Shaping a nanobody against Leptospirillum CutA

The target is the cation tolerance protein CutA from Leptospirillum, or possibly one domain of it, and the binder is a 123-residue nanobody.

Target sequence: MSVSLLLFSHPDVQAAEHLVRTLVEDRVIACGHLFPAGVSIYSWEGKTVRDQEVNVLVKLSRAACPVAMERIRAAHPYRVPEILSWSVEEGNPDYLEWVLSSSLLLRNEKESR

Starting nanobody: QVQLVESGGGLAQAGGSLRLSCAASGRSVDDYTMAWFRQPPGKEREFVAAGVFDRDFTYYADSVKGRFTISRDNAKNTVYLQMNSLKPEDTAVYYCAASDIRGIRPIEVYSYWGQGTQVTVSS

Here is the predicted structure of the unmutated complex.
């Protein structure tokens, strides 16, 4: 079993906080860190777009990522929201174990194997 | 392609109310982020409110929060802006807009626009 990071952006800090709280309470994710609002810059139809967004860094089991991504997508106001994940290669072992134990939606894969 | 036609503008007294309509044709308003922008006299077009109605999401500029409400009527494929407690600074041309990409506030993400409707609020 492995730990993942998941990054998503959101245009509304209050809605993002509510979503993170719900995912933690449902034990889908171990935690989410909301950064202060920053600026997103991207290209659309030949124009540079500037937008203020909140970034959220989520820690969860890799096995919980599909559920977390779908929950975030379904609640997100954007049609094509930024939702990205990647695996943690190494970290503090006690912290990694806490993250794995805090995502209880999914079965303990070690016990089933 | 969606086509947008605003109506409902006019004269109001300070403290009064108006309801703007944005009739959409071609595609459902539920396929888009729908927004209202306004252009005060001599100023740049600015964001007022947005709705992503199939996601039950609305967002308001601080200057109108608590006074304006964005909504829609699916049967008429129409978006509304209910404007209460009007102030002289609400005087502007109001535009309905639609976007099918990400983003809520940036004017650049909105590809479809109505012609505008004038709102004038006197003291």
């Amino acid at each position: 079993m492995s730990v993942s990071l998941l990054l998503f952006s959101h245009p509304d800090v209050q809605a993002a906080e509510h979503l993170v709280r719900t995912l933690v309470e449902d034990r889908v994710i171990a935690c989410g860190h909301l950064f202060p609002a920053g600026v997103s810059i991207y290209s659309w139809e030949g124009k540079t777009v500037r937008d203020q967004e909140v970034n959220v860094l989520v820690k969860l089991s890799r096995a919980a990522c599909p559920v977390a991504m779908e929950r975030i997508r379904a609640a997100h106001p954007y049609r094509v929201p930024e939702i990205l994940s990647w695996s943690v290669e190494e970290g503090n072992p006690d912290y990694l174990e806490w993250v794995l134990s805090s995502s209880l939606l999914l079965r303990n894969e070690k016990e089933s194997r | 392609q969606v086509q947008l036609v605003e109506s409902g503008g006019g004269l109001a007294q300070a403290g009064g109310s108006l309801r703007l309509s944005c009739a959409a044709s071609g595609r459902s308003v539920d396929d888009y982020t729908m927004a209202w922008f306004r252009q005060p006299p001599g100023k740049e077009r600015e964001f007022v409110a947005a709705g992503v109605f199939d996601r039950d999401f609305t967002y308001y500029a601080d200057s109108v929060k608590g006074r304006f409400t964005i909504s829609r009527d699916n049967a008429k494929n129409t978006v509304y802006l209910q404007m209460n407690s009007l102030k002289p600074e609400d005087t502007a041309v109001y535009y309905c807009a639609a976007s099918d990409i990400r983003g809520i506030r940036p004017i650049e993400v909105y590809s479809y626009w109505g012609q505008g409707t004038q709102v004038t609020v006197s003291s």

Numbering runs sequentially along each chain, with no antibody scheme. The site on CutA includes strand residues between Y42 and Q52, loop residues P11, D12 and H76 to V80, and neighbouring helix residues such as A15 and R73.

Every structure and verdict here comes from computer prediction, with nothing measured at the bench. Each round makes one or more substitutions in the incumbent, the best design so far, and compares the two.

Is the V52P variant a stronger or weaker binder than the starting design? Much weaker, by prediction. The binder's V52, in CDR2, rests against target P77, and with proline there the complex cannot be modelled reliably. Proline restricts the backbone and may distort the loop.

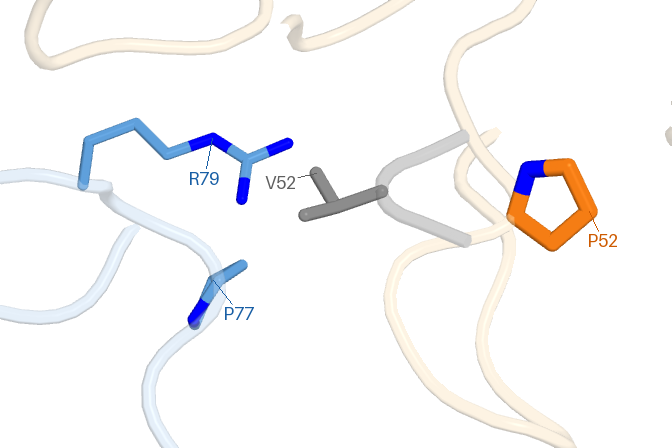
V52P laid onto the earlier pose near target P77 and R79, with the old side chain gray, the new one orange and target residues blue. Here and below, any dashes link polar atoms that lie close in one sampled model; only those that persist from model to model count as bonds in the text.

Would you expect R102P to loosen the binder's hold? No, the predicted hold tightens, and this variant becomes the incumbent. In CDR3, arginine lay against target Y42 and Y78 and formed a salt bridge with target E53. Proline gives up the bridge but sits against W44 and Y78, with a backbone hydrogen bond to Y42. A compact ring seems to suit this aromatic patch.

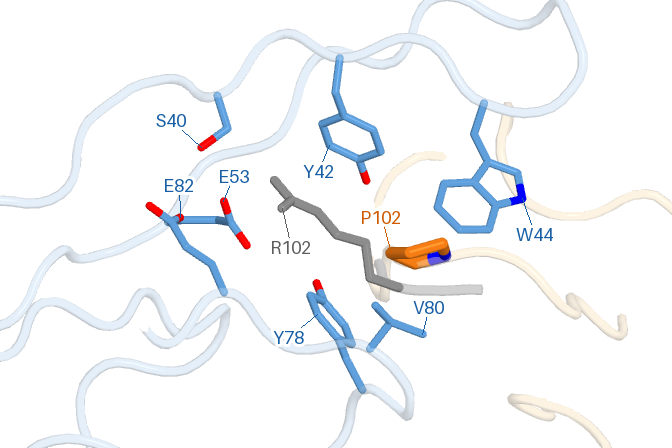
R102P among target Y42, W44, E53 and Y78.

Does a variant with I101A and R105N at least match the incumbent? No, it is predicted to fall short. In CDR3, alanine keeps isoleucine's contact with target W44 but loses E45. Asparagine only grazes target D51, whereas arginine formed a salt bridge with it and hydrogen-bonded to the backbone of P11 and Q52. This round cannot apportion the loss between them.

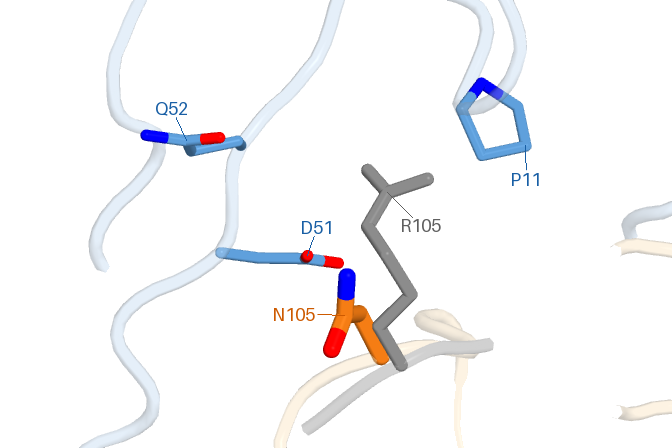
R105N beside target P11, D51 and Q52.

Is R105N alone stronger or weaker than the incumbent? Far weaker in the model. The same salt bridge and hydrogen bonds vanish, suggesting that this version of CDR3 depends on arginine's reach and charge. The contacts do not explain why adding I101A softened the loss.

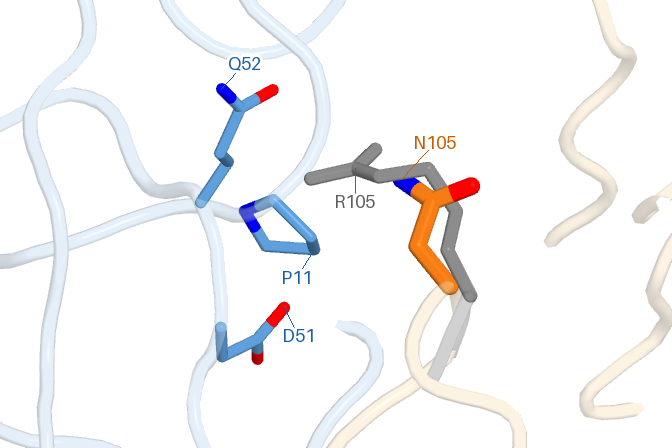
R105N with target P11, D51 and Q52.

Would Y32R with E108M loosen the hold? Yes, the predicted hold loosens greatly. The binder's Y32, in CDR1, only brushed target R79, while its E108, in CDR3, made a backbone hydrogen bond to target K47. The variant has no dependable placement. An arginine near R79 might be repelled, but neither substitution is tested alone.

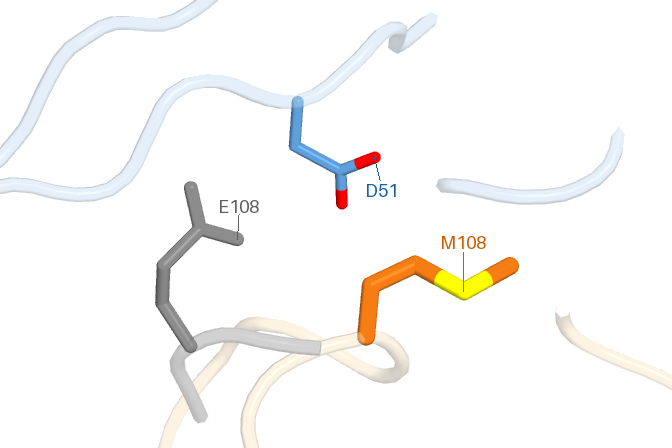
E108M laid onto the earlier pose, with target D51.

I need a binder at least as good as the incumbent; does V52F clear that bar? No, it is computed to fall far short. Valine's contact with target P77 gives way to an uncertain complex. Phenylalanine may be too bulky, and with proline also faring badly, this position appears particular about shape.

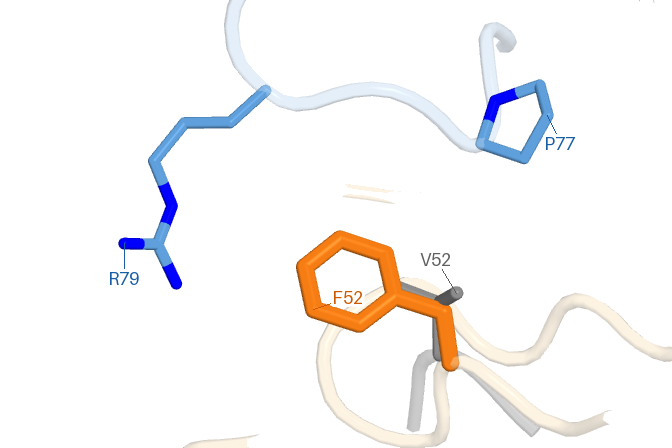
V52F near target P77 and R79.

Do I104M and P106G together make a stronger or weaker binder? Stronger, by prediction, and both are carried forward. In CDR3, isoleucine lay against target P11 and Y78; methionine touches P11 and P77 and makes backbone hydrogen bonds to D51 and Y78. Glycine trades proline's contacts with target V49 and D51 for a backbone hydrogen bond to D51, while the binder's R105 loses its salt bridge. Added flexibility may let the loop settle closer, though the credit belongs to the pair.

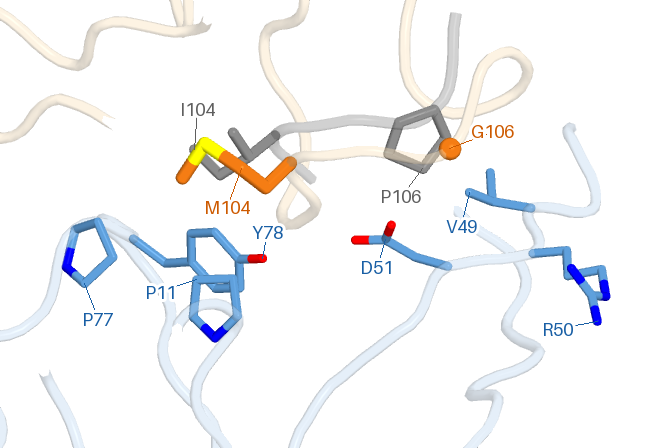
I104M and P106G among target P11, V49, D51, P77 and Y78.

Would you expect I101A by itself to loosen the hold? No, the modelled hold is about unchanged, and the incumbent stays. Alanine keeps target W44 and loses V49, while the binder's D100 gains a hydrogen bond to W44. Isoleucine's extra bulk appears dispensable.

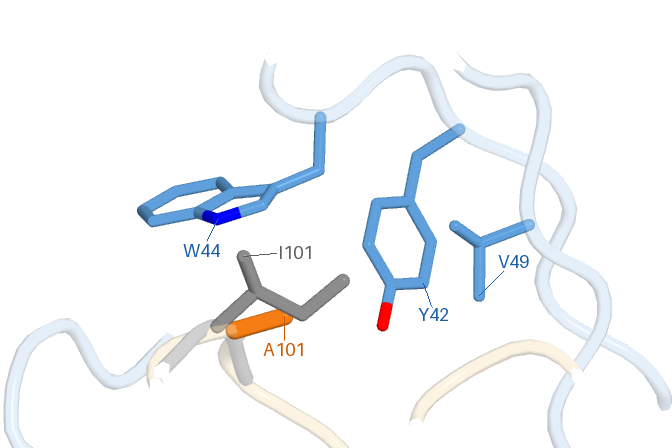
I101A beside target Y42, W44 and V49.

Does Y110R meet the incumbent's standard? No, it is predicted to miss by a wide margin. This CDR3 tyrosine hardly touches target K47, yet with arginine the binder finds no convincing position. So slight a contact explains little; repulsion from the lysine or lost support for the loop are possibilities.

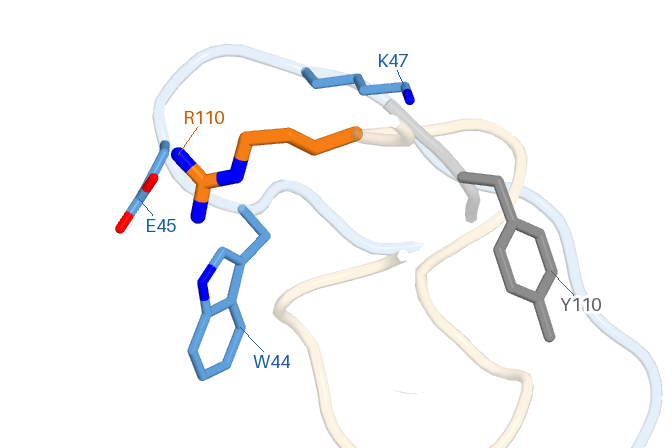
Y110R laid onto the earlier pose, near target W44, E45 and K47.

Is the G106H variant stronger or weaker? Much weaker, as computed. Glycine hydrogen-bonds through its backbone to target D51, and histidine leaves the binding arrangement unresolved. That close approach may leave little room for a large side chain.

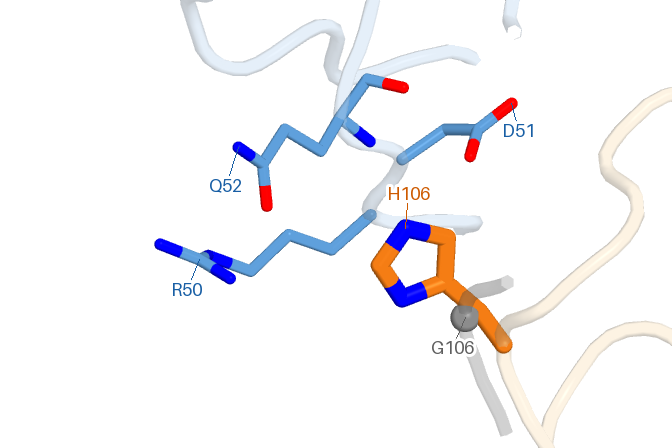
G106H beside target R50, D51 and Q52.

Would E108S loosen the binder's grip? No, the predicted grip is much the same, so the incumbent keeps glutamate. Serine retains the backbone hydrogen bond to target K47 and exchanges contact with V49 for a hydrogen bond to the backbone of R50. The negative charge seems unnecessary here.

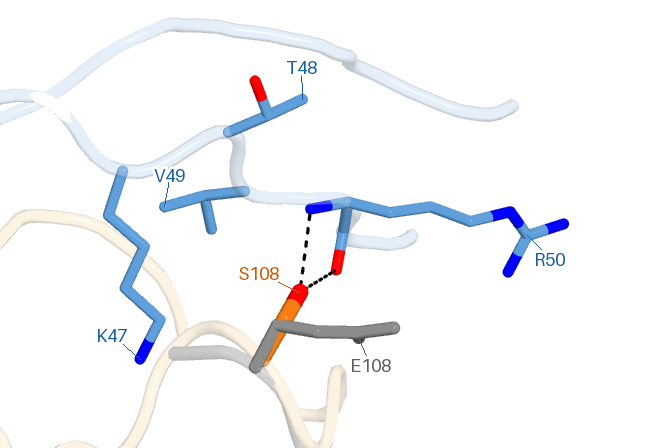
E108S along target K47, T48, V49 and R50.

Does the reversal P102R clear the incumbent's bar? No, it falls short in the prediction. Arginine keeps the backbone bond to target Y42 and adds salt bridges to E53 and E82, but loses W44, and the binder's M104 loses its backbone bond to target Y78. Fit against the aromatic residues apparently matters more than extra charge pairs.

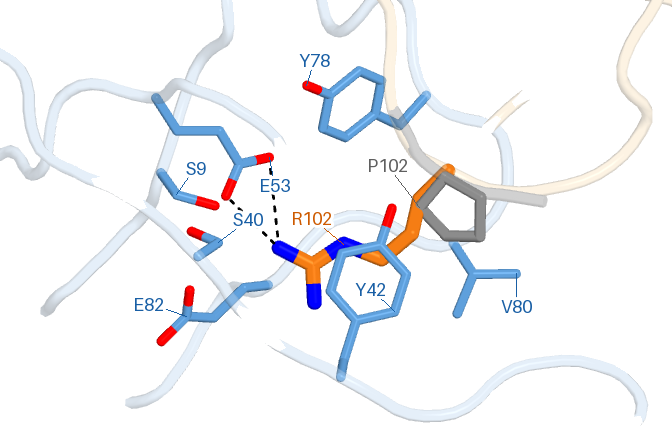
P102R among target Y42, E53, Y78 and E82.

Is M104F a stronger or weaker binder than the incumbent? Far weaker, the model predicts. Methionine fits against target P11 and P77 while its backbone bonds to D51 and Y78; with phenylalanine, no trustworthy complex emerges. A rigid ring probably cannot follow the same contours.

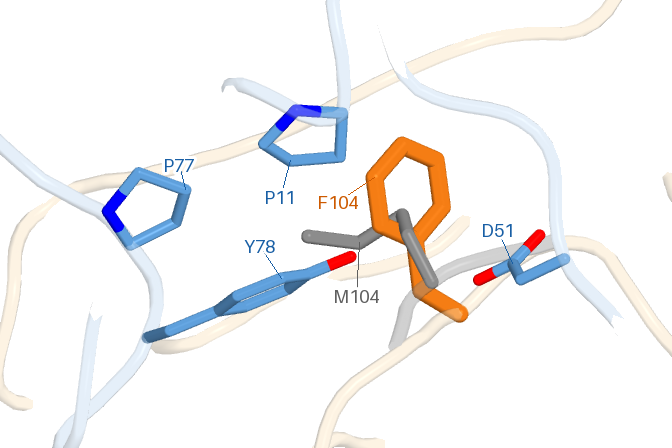
M104F among target P11, D51, P77 and Y78.

Would you expect R55Y with G106S to loosen the hold? Yes, the computed hold loosens sharply. The binder's R55, in CDR2, hydrogen-bonded to the backbone of target R73 and H76 and lay against P77, while its G106 bonded to target D51. The variant's placement is uncertain, and either substitution could be responsible.

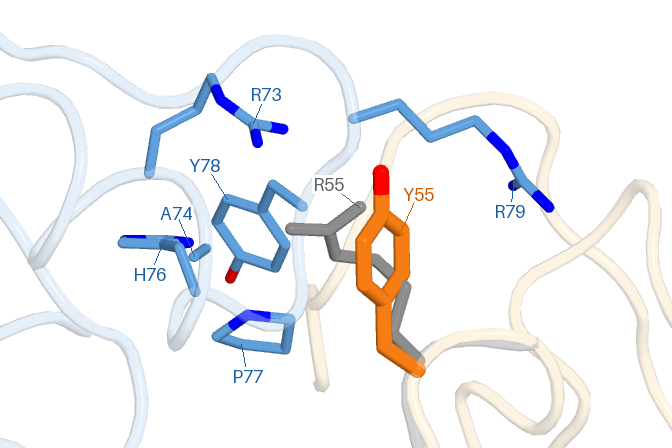
R55Y laid onto the earlier pose, near target R73, H76 and P77.

Is F57V at least as good as the incumbent? No, it is predicted to be far worse. This CDR2 phenylalanine spans target H10, D12, A15 and P77, and valine yields no reliable complex. It is probably too small to cover that surface.

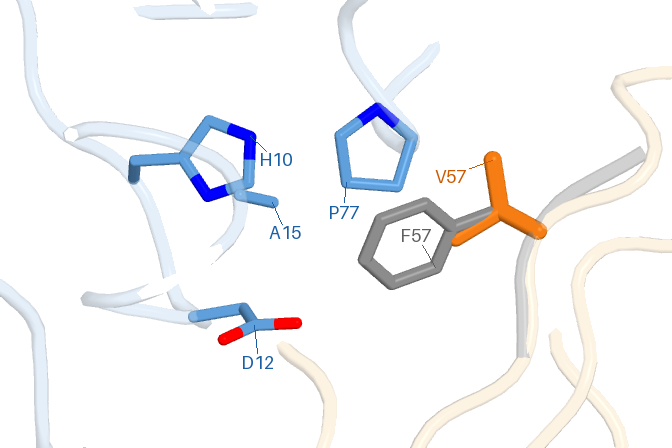
F57V laid onto the earlier pose, with target H10, D12, A15 and P77.

Is R105N stronger or weaker when made in the present incumbent? Stronger, by prediction, and it is adopted. Asparagine now retains arginine's hydrogen bonds to the backbone of target P11 and Q52, and its backbone bond to D51. The binder's M104 also gains contact with target Y78, and its E108 bonds to target R50's backbone. With I104M and P106G in place, the salt bridge was already gone, and a short polar side chain seems able to reach the same partners. A substitution's value can depend on its neighbours.

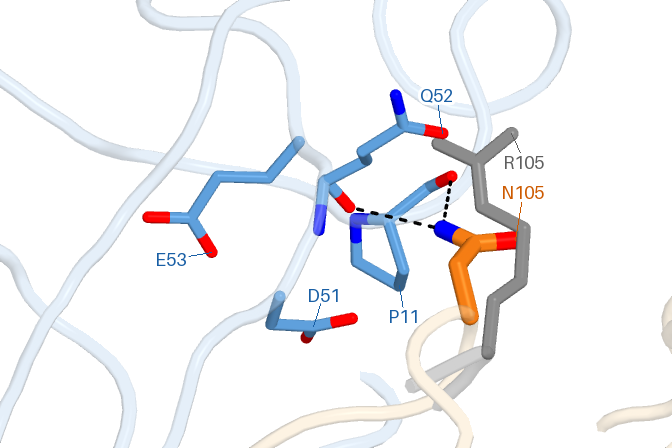
R105N with target P11, D51, Q52 and E53.

Would R55K loosen the hold? Yes, the modelled hold loosens. Lysine keeps arginine's hydrogen bonds to the backbone of target R73 and H76, adds one to A74, and still touches P77. Both residues sit near R73's like charge. The contacts do not explain the loss, though arginine's flat tip may fit better.

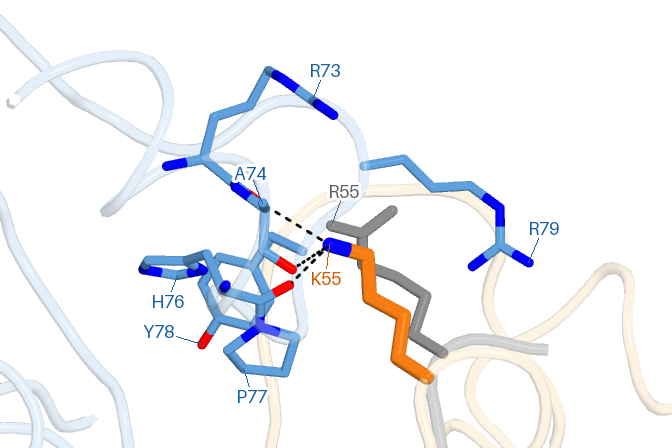
R55K near target R73, A74, H76 and P77.

Does F57L with G106I reach the incumbent's level? No, it is predicted to fall well below. Phenylalanine covered target H10, D12, A15 and P77, and glycine bonded to D51; the variant cannot be placed with confidence. Lost coverage and crowding are both plausible, and cannot be separated here.

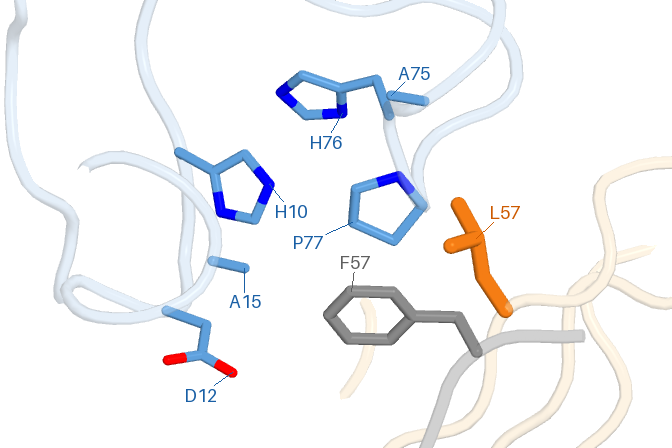
F57L among target H10, D12, A15 and P77.

Is the P102F variant stronger or weaker than the incumbent? Much weaker, as modelled. Phenylalanine keeps the backbone bond to target Y42 and contact with W44, but swaps Y78 for V80. The binder's E108 loses its bond to target K47, and its V109 loses target V49. As with arginine, a larger side chain may displace the loop.

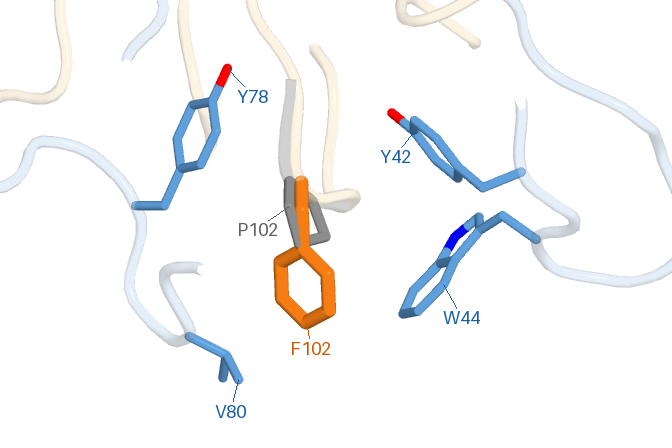
P102F among target Y42, W44, Y78 and V80.

The best design overall carries R102P, I104M, R105N and P106G, all in CDR3. It is predicted to bind far better than the starting nanobody, with moderate confidence in the modelled interface.

Final nanobody: QVQLVESGGGLAQAGGSLRLSCAASGRSVDDYTMAWFRQPPGKEREFVAAGVFDRDFTYYADSVKGRFTISRDNAKNTVYLQMNSLKPEDTAVYYCAASDIPGMNGIEVYSYWGQGTQVTVSS

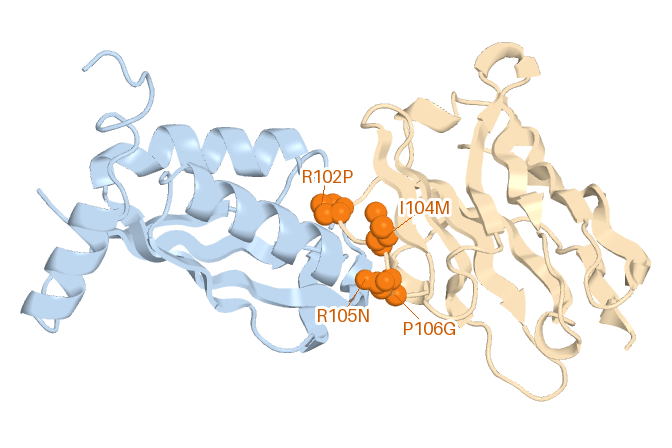
The whole final complex, with the target pale blue, the binder pale orange and the side chains that differ from the start as orange spheres.

What does CutA want from a binder? The predictions favor a CDR3 that lies close and hydrogen-bonds through its backbone. They favor compact proline at binder position 102 against target W44 and Y78, and flexible methionine at 104 against target P11 and P77, paired with glycine at 106 beside target D51. Asparagine at 105 is favored with that pair in place, and arginine without it. Positions 101 and 108 each tolerate a smaller residue.

In CDR2, the predictions favor valine at 52 against target P77, arginine at 55 reaching the target backbone, and a broad phenylalanine at 57. They argue against bulky rings at binder positions 52, 102, 104 and 106, proline at 52, valine at 57, lysine at 55 and arginine at 110, and against pursuing salt bridges at the expense of a close fit.